The target was the chemotaxis protein CheY from Magnetobacterium.

Target sequence: MKDRPYTILLVEDDEDDYLLFSEAIAETNITHEVIWVRDGEAVMQYISDEHRPDLIILDLNMPAVDGRDVLRQIKSDPLFLTIPVVVMTTSGADEDIDFCYSMGANSYIKKPDSFSNLLNTVKLIGSYWLDTVELPRGKYVNEGV

Starting minibinder sequence: QRPLSEPRKIFLERYAKPAEFLLKNNPEFRRAYERADEDGRFRLLIYELFDYIQARKERRRRQ

All structures and binding effects described here were predicted by computation, and none was measured in an experiment.

The first step combined R8Y and Y15H in the binder's first helix, and it came out behind the starting design in the prediction. Arg8 had formed a salt bridge with the target's Glu23, while Tyr15 had rested against the target's Asp16 and hydrogen-bonded to it. The variant could not be placed reliably on CheY, so its contacts were unknown. Losing a positive charge beside an acid could have mattered, as could the shorter reach of histidine.

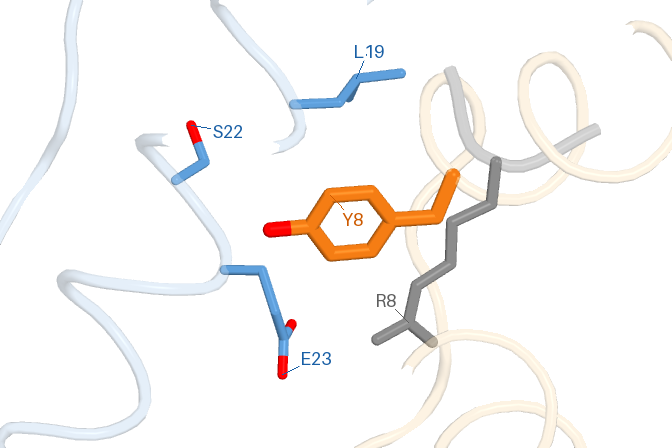
R8Y near the target's Leu19, Ser22 and Glu23, with the old side chain in gray, the new one in orange and target residues in blue. Here and below, any dashes link polar atoms that lie close in one sampled model; the description keeps to bonds found in a majority of the models.

L4R, also in the first helix, was predicted to be tolerated, with no clear gain. Leu4 had lain against the target's Ser22, whereas the arginine only grazed Glu23 and Ala26 and formed no salt bridge. The starting design remained the running best.

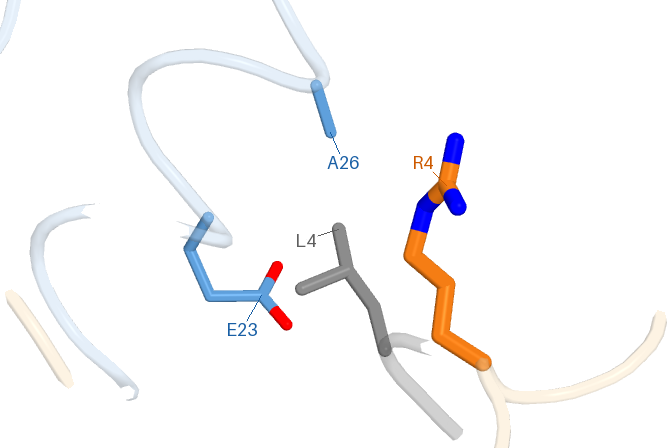
L4R beside the target's Glu23 and Ala26, with the old binder superimposed on the new pose.

Together, F11K and R43K were computed to be unfavorable. Phe11 had covered the target's Leu19, and Arg43, in the binder's third helix, had paired with the target's Glu27. No dependable complex emerged. Lysine preserved the charge at position 43 but was a poor chemical match for a leucine at position 11, although the step could not separate these effects.

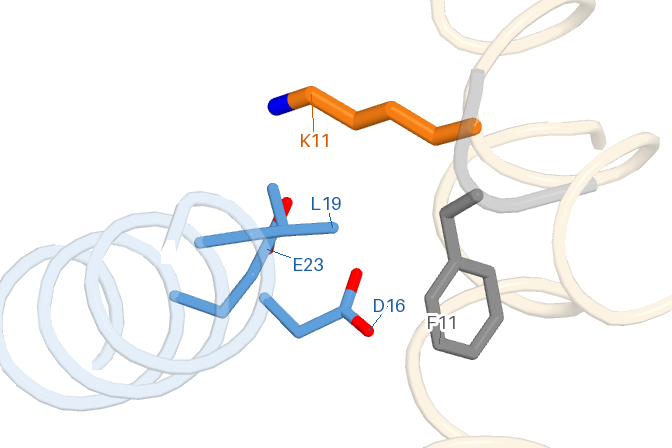
F11K near the target's Asp16, Leu19 and Glu23, with the variant superimposed on the earlier design's pose.

The next step, I46Y with F50L, was expected to reduce affinity sharply. These residues lay a turn apart on the third helix, and both had contacted the target's Leu20 and Phe115. Ile46 had also reached Glu23, and Phe50 had extended over Asp113 and Ser114. The variant's placement was uncertain, but enlarging one side chain while shrinking its neighbor plausibly spoiled the fit to this hydrophobic patch.

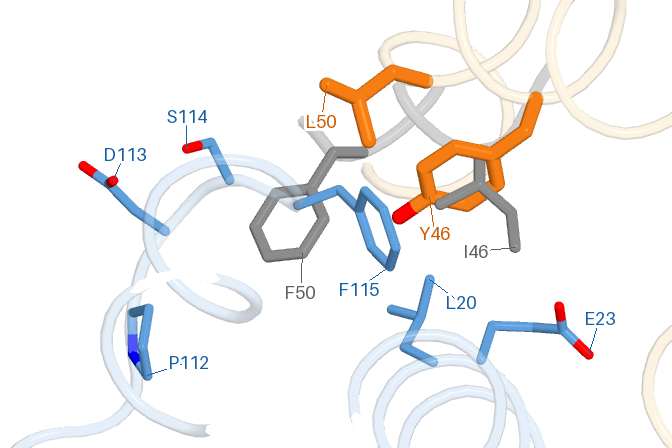
I46Y and F50L with the target's Leu20, Glu23 and the stretch from Pro112 to Phe115.

F50S, tried alone, was predicted to be damaging. In place of the ring's broad contact with the target, serine kept only a faint touch on Phe115, and the binder's Lys57 also lost its packing against the target's Asp14. This isolated edit suggested that position 50 needed a large nonpolar surface to cover the patch.

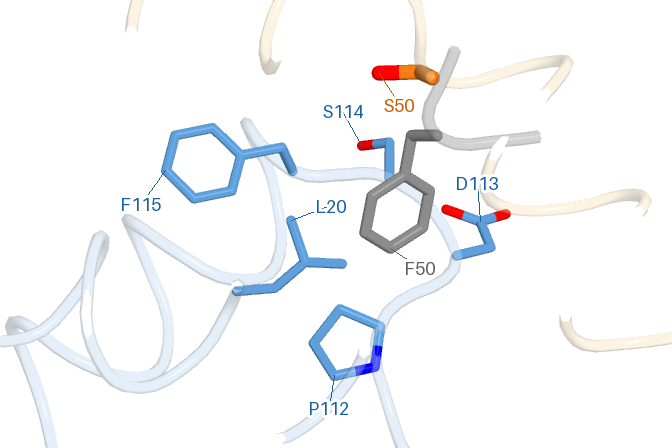
F50S facing the target's Leu20 and Pro112 through Phe115.

A variant carrying P7G, F42M and F50V fell far behind in the prediction. Pro7 had sat against the target's Tyr18, Phe42 against Leu19 and Glu23, and Phe50 on the patch around Phe115. The model offered no trustworthy binding arrangement. Every edit removed a ring, so lost packing and rigidity were a reasonable explanation, though the cost could not be divided among them.

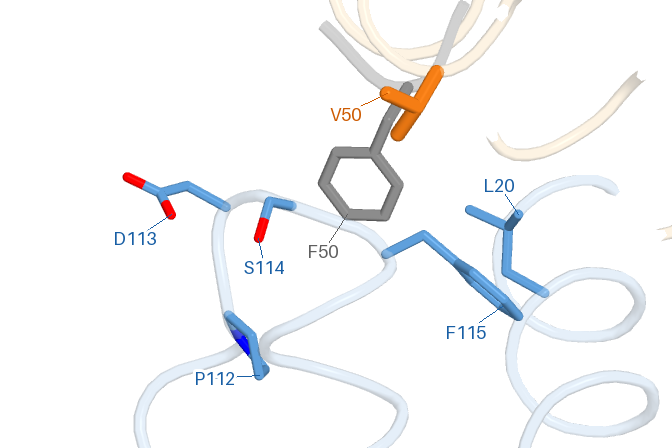
F50V with the target's Leu20 and Pro112 through Phe115.

R2P, in the binder's N-terminal loop, was computed to be neutral. Arg2 had made a salt bridge with the target's Glu15 but had also been close to the like-charged Arg38. Proline had no persistent partner. The lost attraction and relieved repulsion may have canceled, or this end of the chain may have contributed little.

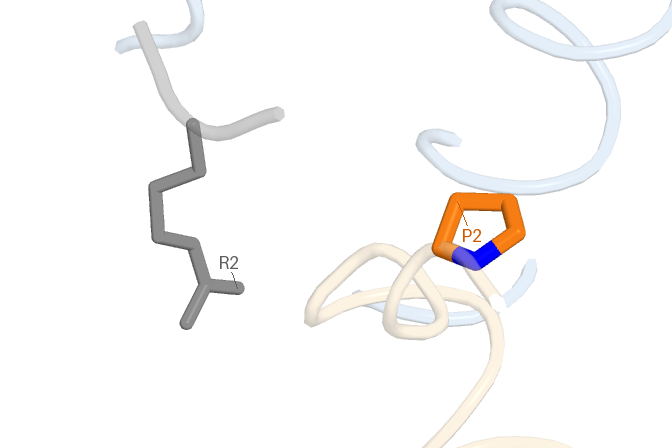
R2P, with the old binder superimposed on the new pose and no target residue near enough to be drawn.

P7L was predicted to be advantageous. Proline had touched only the target's Tyr18, while leucine kept that contact and also packed against Glu15. Its longer nonpolar side chain probably filled the space between the helices better, and leucine is generally more comfortable within a helix than proline. This variant became the running best.

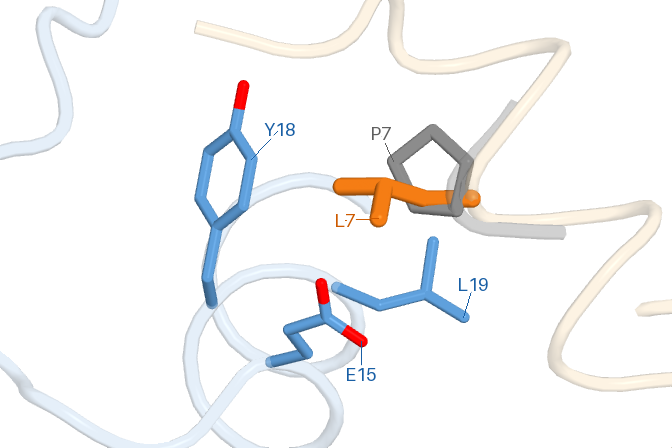
P7L beside the target's Glu15, Tyr18 and Leu19.

With Leu7 in place, R2F and I46L came out level with the running best in the prediction and were not kept. Phe2 gave up the salt bridge to the target's Glu15 for a glancing contact with Tyr18, and the binder's Leu7 slipped off Glu15. Leu46 retained the isoleucine's partners, Leu20, Glu23 and Phe115, suggesting that an aliphatic side chain of the same size could serve there.

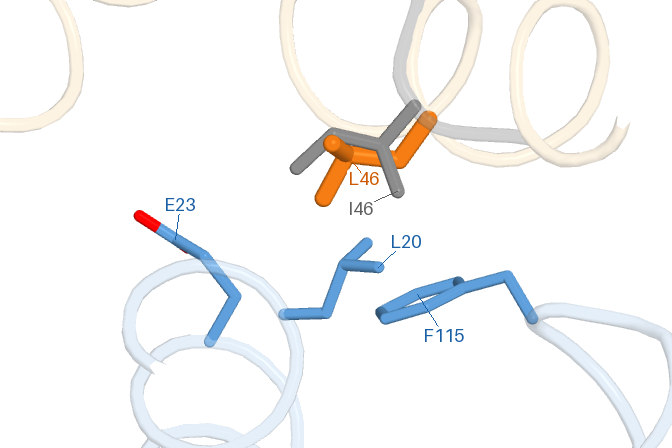
I46L against the target's Leu20, Glu23 and Phe115.

Pairing R8E with F50N was computed to be strongly unfavorable. Position 8 now presented a negative charge to the target's Glu23, its former salt-bridge partner, and Asn50 packed only on Ser114. Elsewhere, the binder's Arg2 switched from Glu15 to Glu23 and Leu7 gained contacts, while Ile53 and Lys57 lost packing on the target's Asp16 and Asp14. Charge repulsion and the uncovered hydrophobic patch were both likely costs.

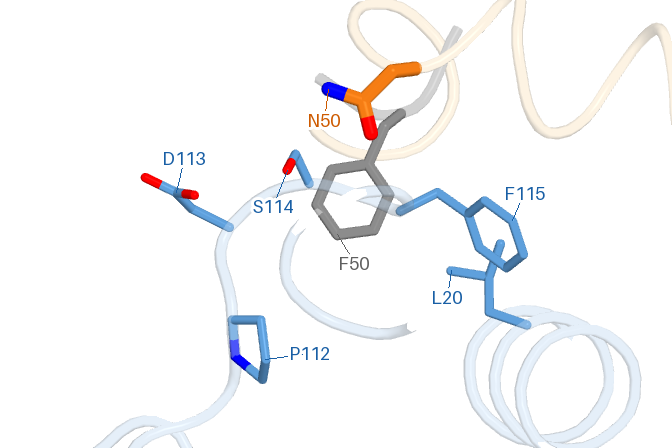
F50N near the target's Leu20 and Pro112 through Phe115.

Q1I with Y47F was expected to reduce affinity. In the running best, Gln1 had hydrogen-bonded to the target's Tyr18 and leaned on Trp36, whereas isoleucine simply lay against Ile35. Phe47 kept the tyrosine's packing on the target's Phe115 and Ser116. The visible loss was therefore at the terminus, but an effect of the missing hydroxyl could not be excluded.

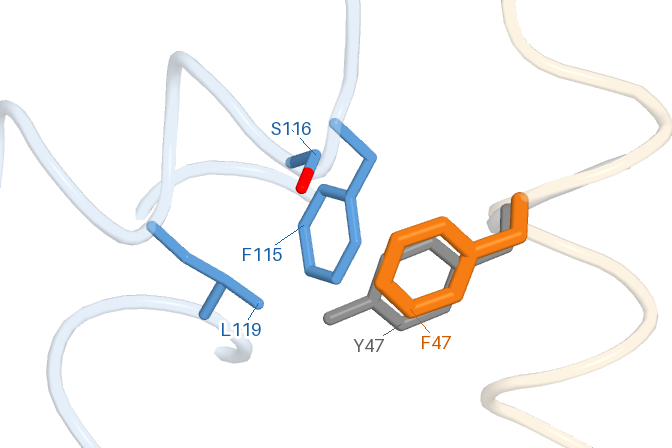
Y47F beside the target's Phe115, Ser116 and Leu119.

The combination of F11L, R14A and D51I was predicted to be severely damaging. Leu11 still touched the target's Leu19, but Ala14 abandoned the arginine's salt bridges with Glu15 and Asp16, and Ile51 lost a marginal contact with Asp113. The binder's Phe42 also left Leu19, while Leu7 shifted onto it from Glu15. Removing a positive charge from these acids seemed a likely contributor, one that a new bridge from the binder's Arg60 to Asp16 did not make up for.

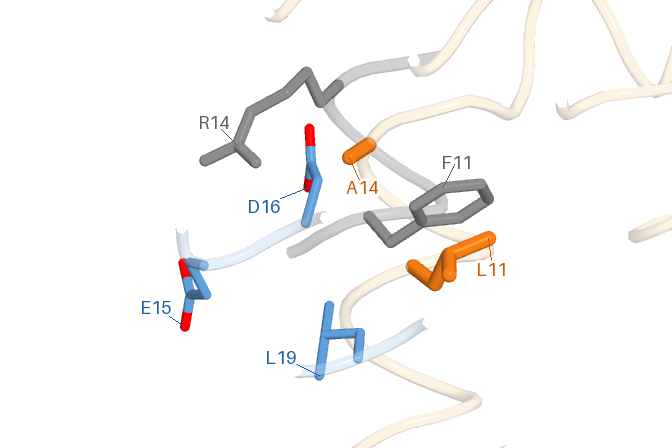
F11L and R14A with the target's Glu15, Asp16 and Leu19.

L4R returned alongside I10R, and the pair came out ahead in the prediction. Arg4 gave up leucine's contact with the target's Leu19, stayed on Ser22 and this time formed a salt bridge with Glu23. Ile10 had scarcely reached the target's Glu15, whereas Arg10 both packed against it and paired with its charge. Long, basic side chains apparently suited this acidic helix. Since L4R had been neutral on the starting design, the gain may have depended on Arg10, which was never tested alone. Both edits entered the running best.

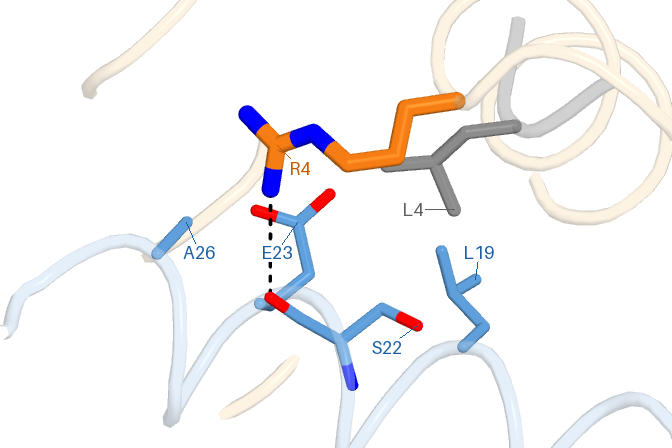
L4R with the target's Leu19, Ser22, Glu23 and Ala26.

R8H and I46V together were expected to reduce affinity substantially. His8 lost the salt bridge to the target's Glu23 and only brushed Leu19. Val46 still met Leu20 and Phe115 but no longer reached Glu23, so both edits withdrew from the same residue, probably because the side chains were shorter. The binder's Gln1 and Arg4 also lost packing on the target's Ile35 and Ser22.

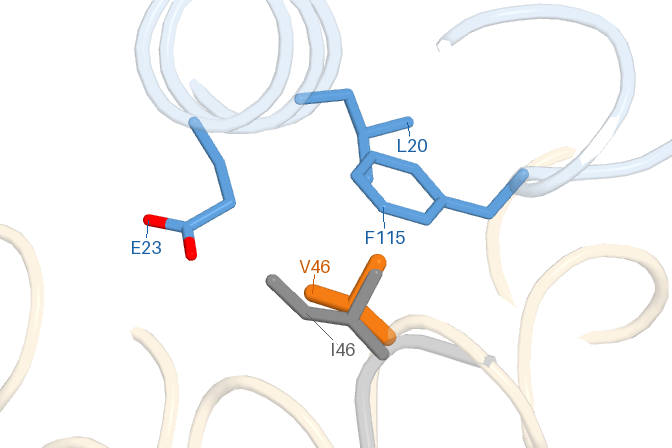
I46V facing the target's Leu20, Glu23 and Phe115.

The prediction put I46V, Y47S and F50L far behind the running best. Val46 again fell short of the target's Glu23, Ser47 was only just in contact with Phe115, and Leu50 packed on Ser114 alone. Shrinking these neighbors probably left the hydrophobic patch poorly covered, despite added contacts from the binder's Arg4 and Arg60.

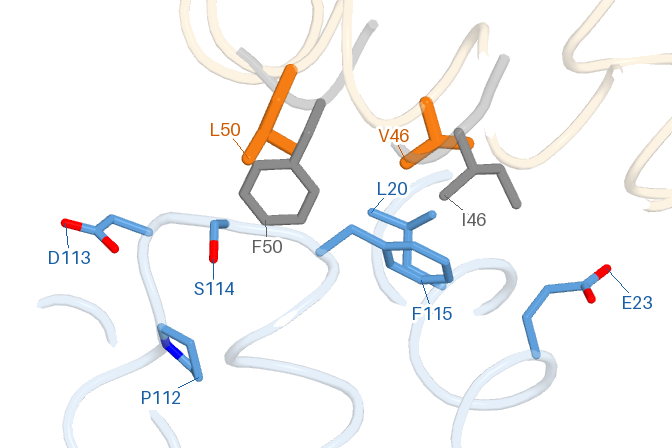
F50L and I46V with the target's Leu20, Glu23 and Pro112 through Phe115.

Q1H, Y47R and R60M were computed to be highly unfavorable as a set. Gln1 had hydrogen-bonded to the target's Tyr18 and the backbone of Trp36, and had packed on Ile35 and Trp36, but histidine held none of these. Met60 lost the salt bridge to the target's Asp14. Arg47 stayed on Phe115 and exchanged packing on Ser116 for a hydrogen bond. Lost anchoring at both ends of the binder offered one explanation, without clearing Arg47.

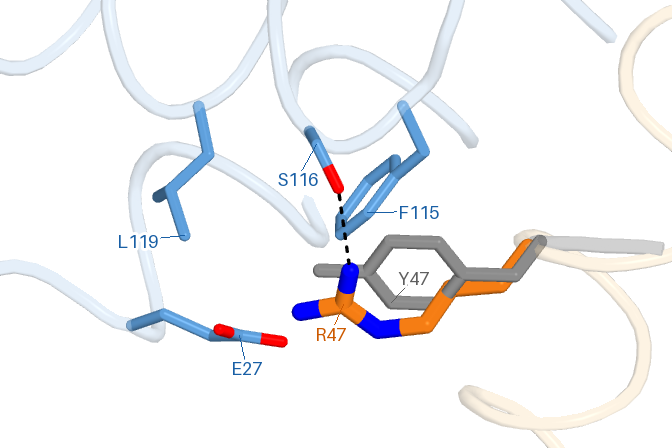
Y47R near the target's Glu27, Phe115, Ser116 and Leu119.

L7S with Q54H was predicted to be very damaging. Ser7 still touched the target's Glu15 and Tyr18 and even added a hydrogen bond to Glu15. His54, in the third helix, lost glutamine's hydrogen bond to the target's Asp17, and the binder's Gln1 let go of Trp36. Serine presumably buried less surface than leucine, but the contacts did not fully explain so large a decline.

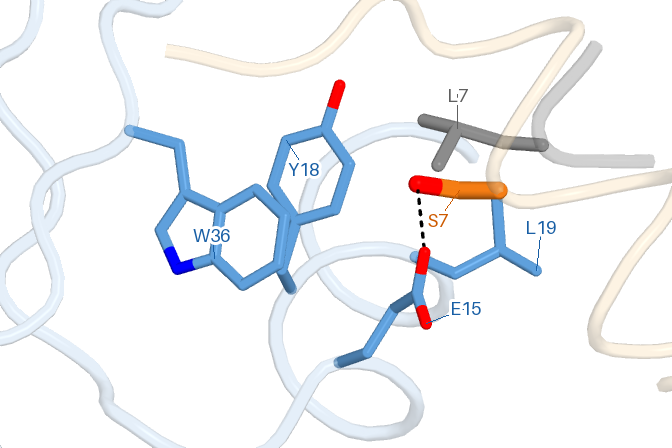
L7S with the target's Glu15, Tyr18, Leu19 and Trp36.

Y47E, Y52E and Q54R, all in the third helix, were expected to enhance affinity. Glu47 preserved packing on the target's Phe115 and Ser116 and added hydrogen bonds to the side chain and backbone of Ser116. A carboxylate is well suited to such donors near the start of a helix. Arg54 traded the bond to Asp17 for packing on the target's Lys111 and a hydrogen bond to the backbone of Pro112. Position 52 had no lasting target contact before or after. Among other shifts, the binder's Lys57 gained a salt bridge with Glu12, while Arg43 lost packing on Glu27. No single edit could be credited, and all three were kept.

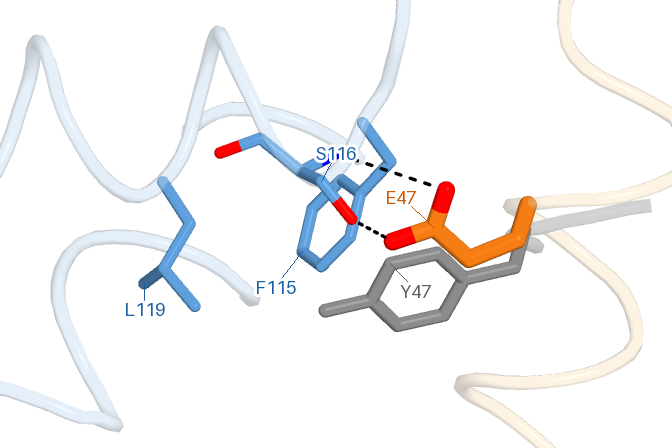
Y47E beside the target's Phe115, Ser116 and Leu119.

That variant was the best overall. Carrying L4R, P7L, I10R, Y47E, Y52E and Q54R, it came out far ahead of the start in the prediction, with a confidently modelled interface.

Final sequence: QRPRSELRKRFLERYAKPAEFLLKNNPEFRRAYERADEDGRFRLLIEELFDEIRARKERRRRQ

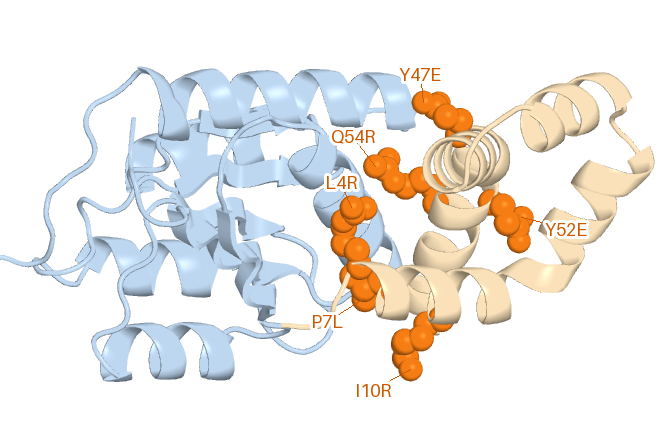
The final complex, with the target in pale blue, the binder in pale orange and side chains that differ from the start as orange spheres.

The predictions favored a nonpolar center bordered by long, basic side chains. In that center, the binder's Phe50 and an isoleucine or leucine at 46 covered the target's Leu20 and Phe115, while Phe11, Phe42 and Leu7 gathered around Leu19, with Leu7 also on Tyr18. Around it, the preferred design set arginines at 4 and 8 against the target's Glu23, at 10 and 14 against Glu15 and Asp16, and at 43 against Glu27. The binder's Lys57, Arg60 and Arg61 met the acids around Asp13, Asp14 and Asp17. Hydrogen bonds from Gln1, Tyr15, Glu47 and Arg54 to the target's Trp36, Asp16, Ser116 and Pro112 completed the interface, whereas position 2 appeared permissive.

The predictions argued most directly against a small polar residue in place of Phe50, and every other replacement there also belonged to a variant that fell behind. With less certainty, because the edits came in groups, they disfavored valine or tyrosine at 46, serine at 7, replacing Gln1, and removing or reversing the positive charges at 8, 14 and 60.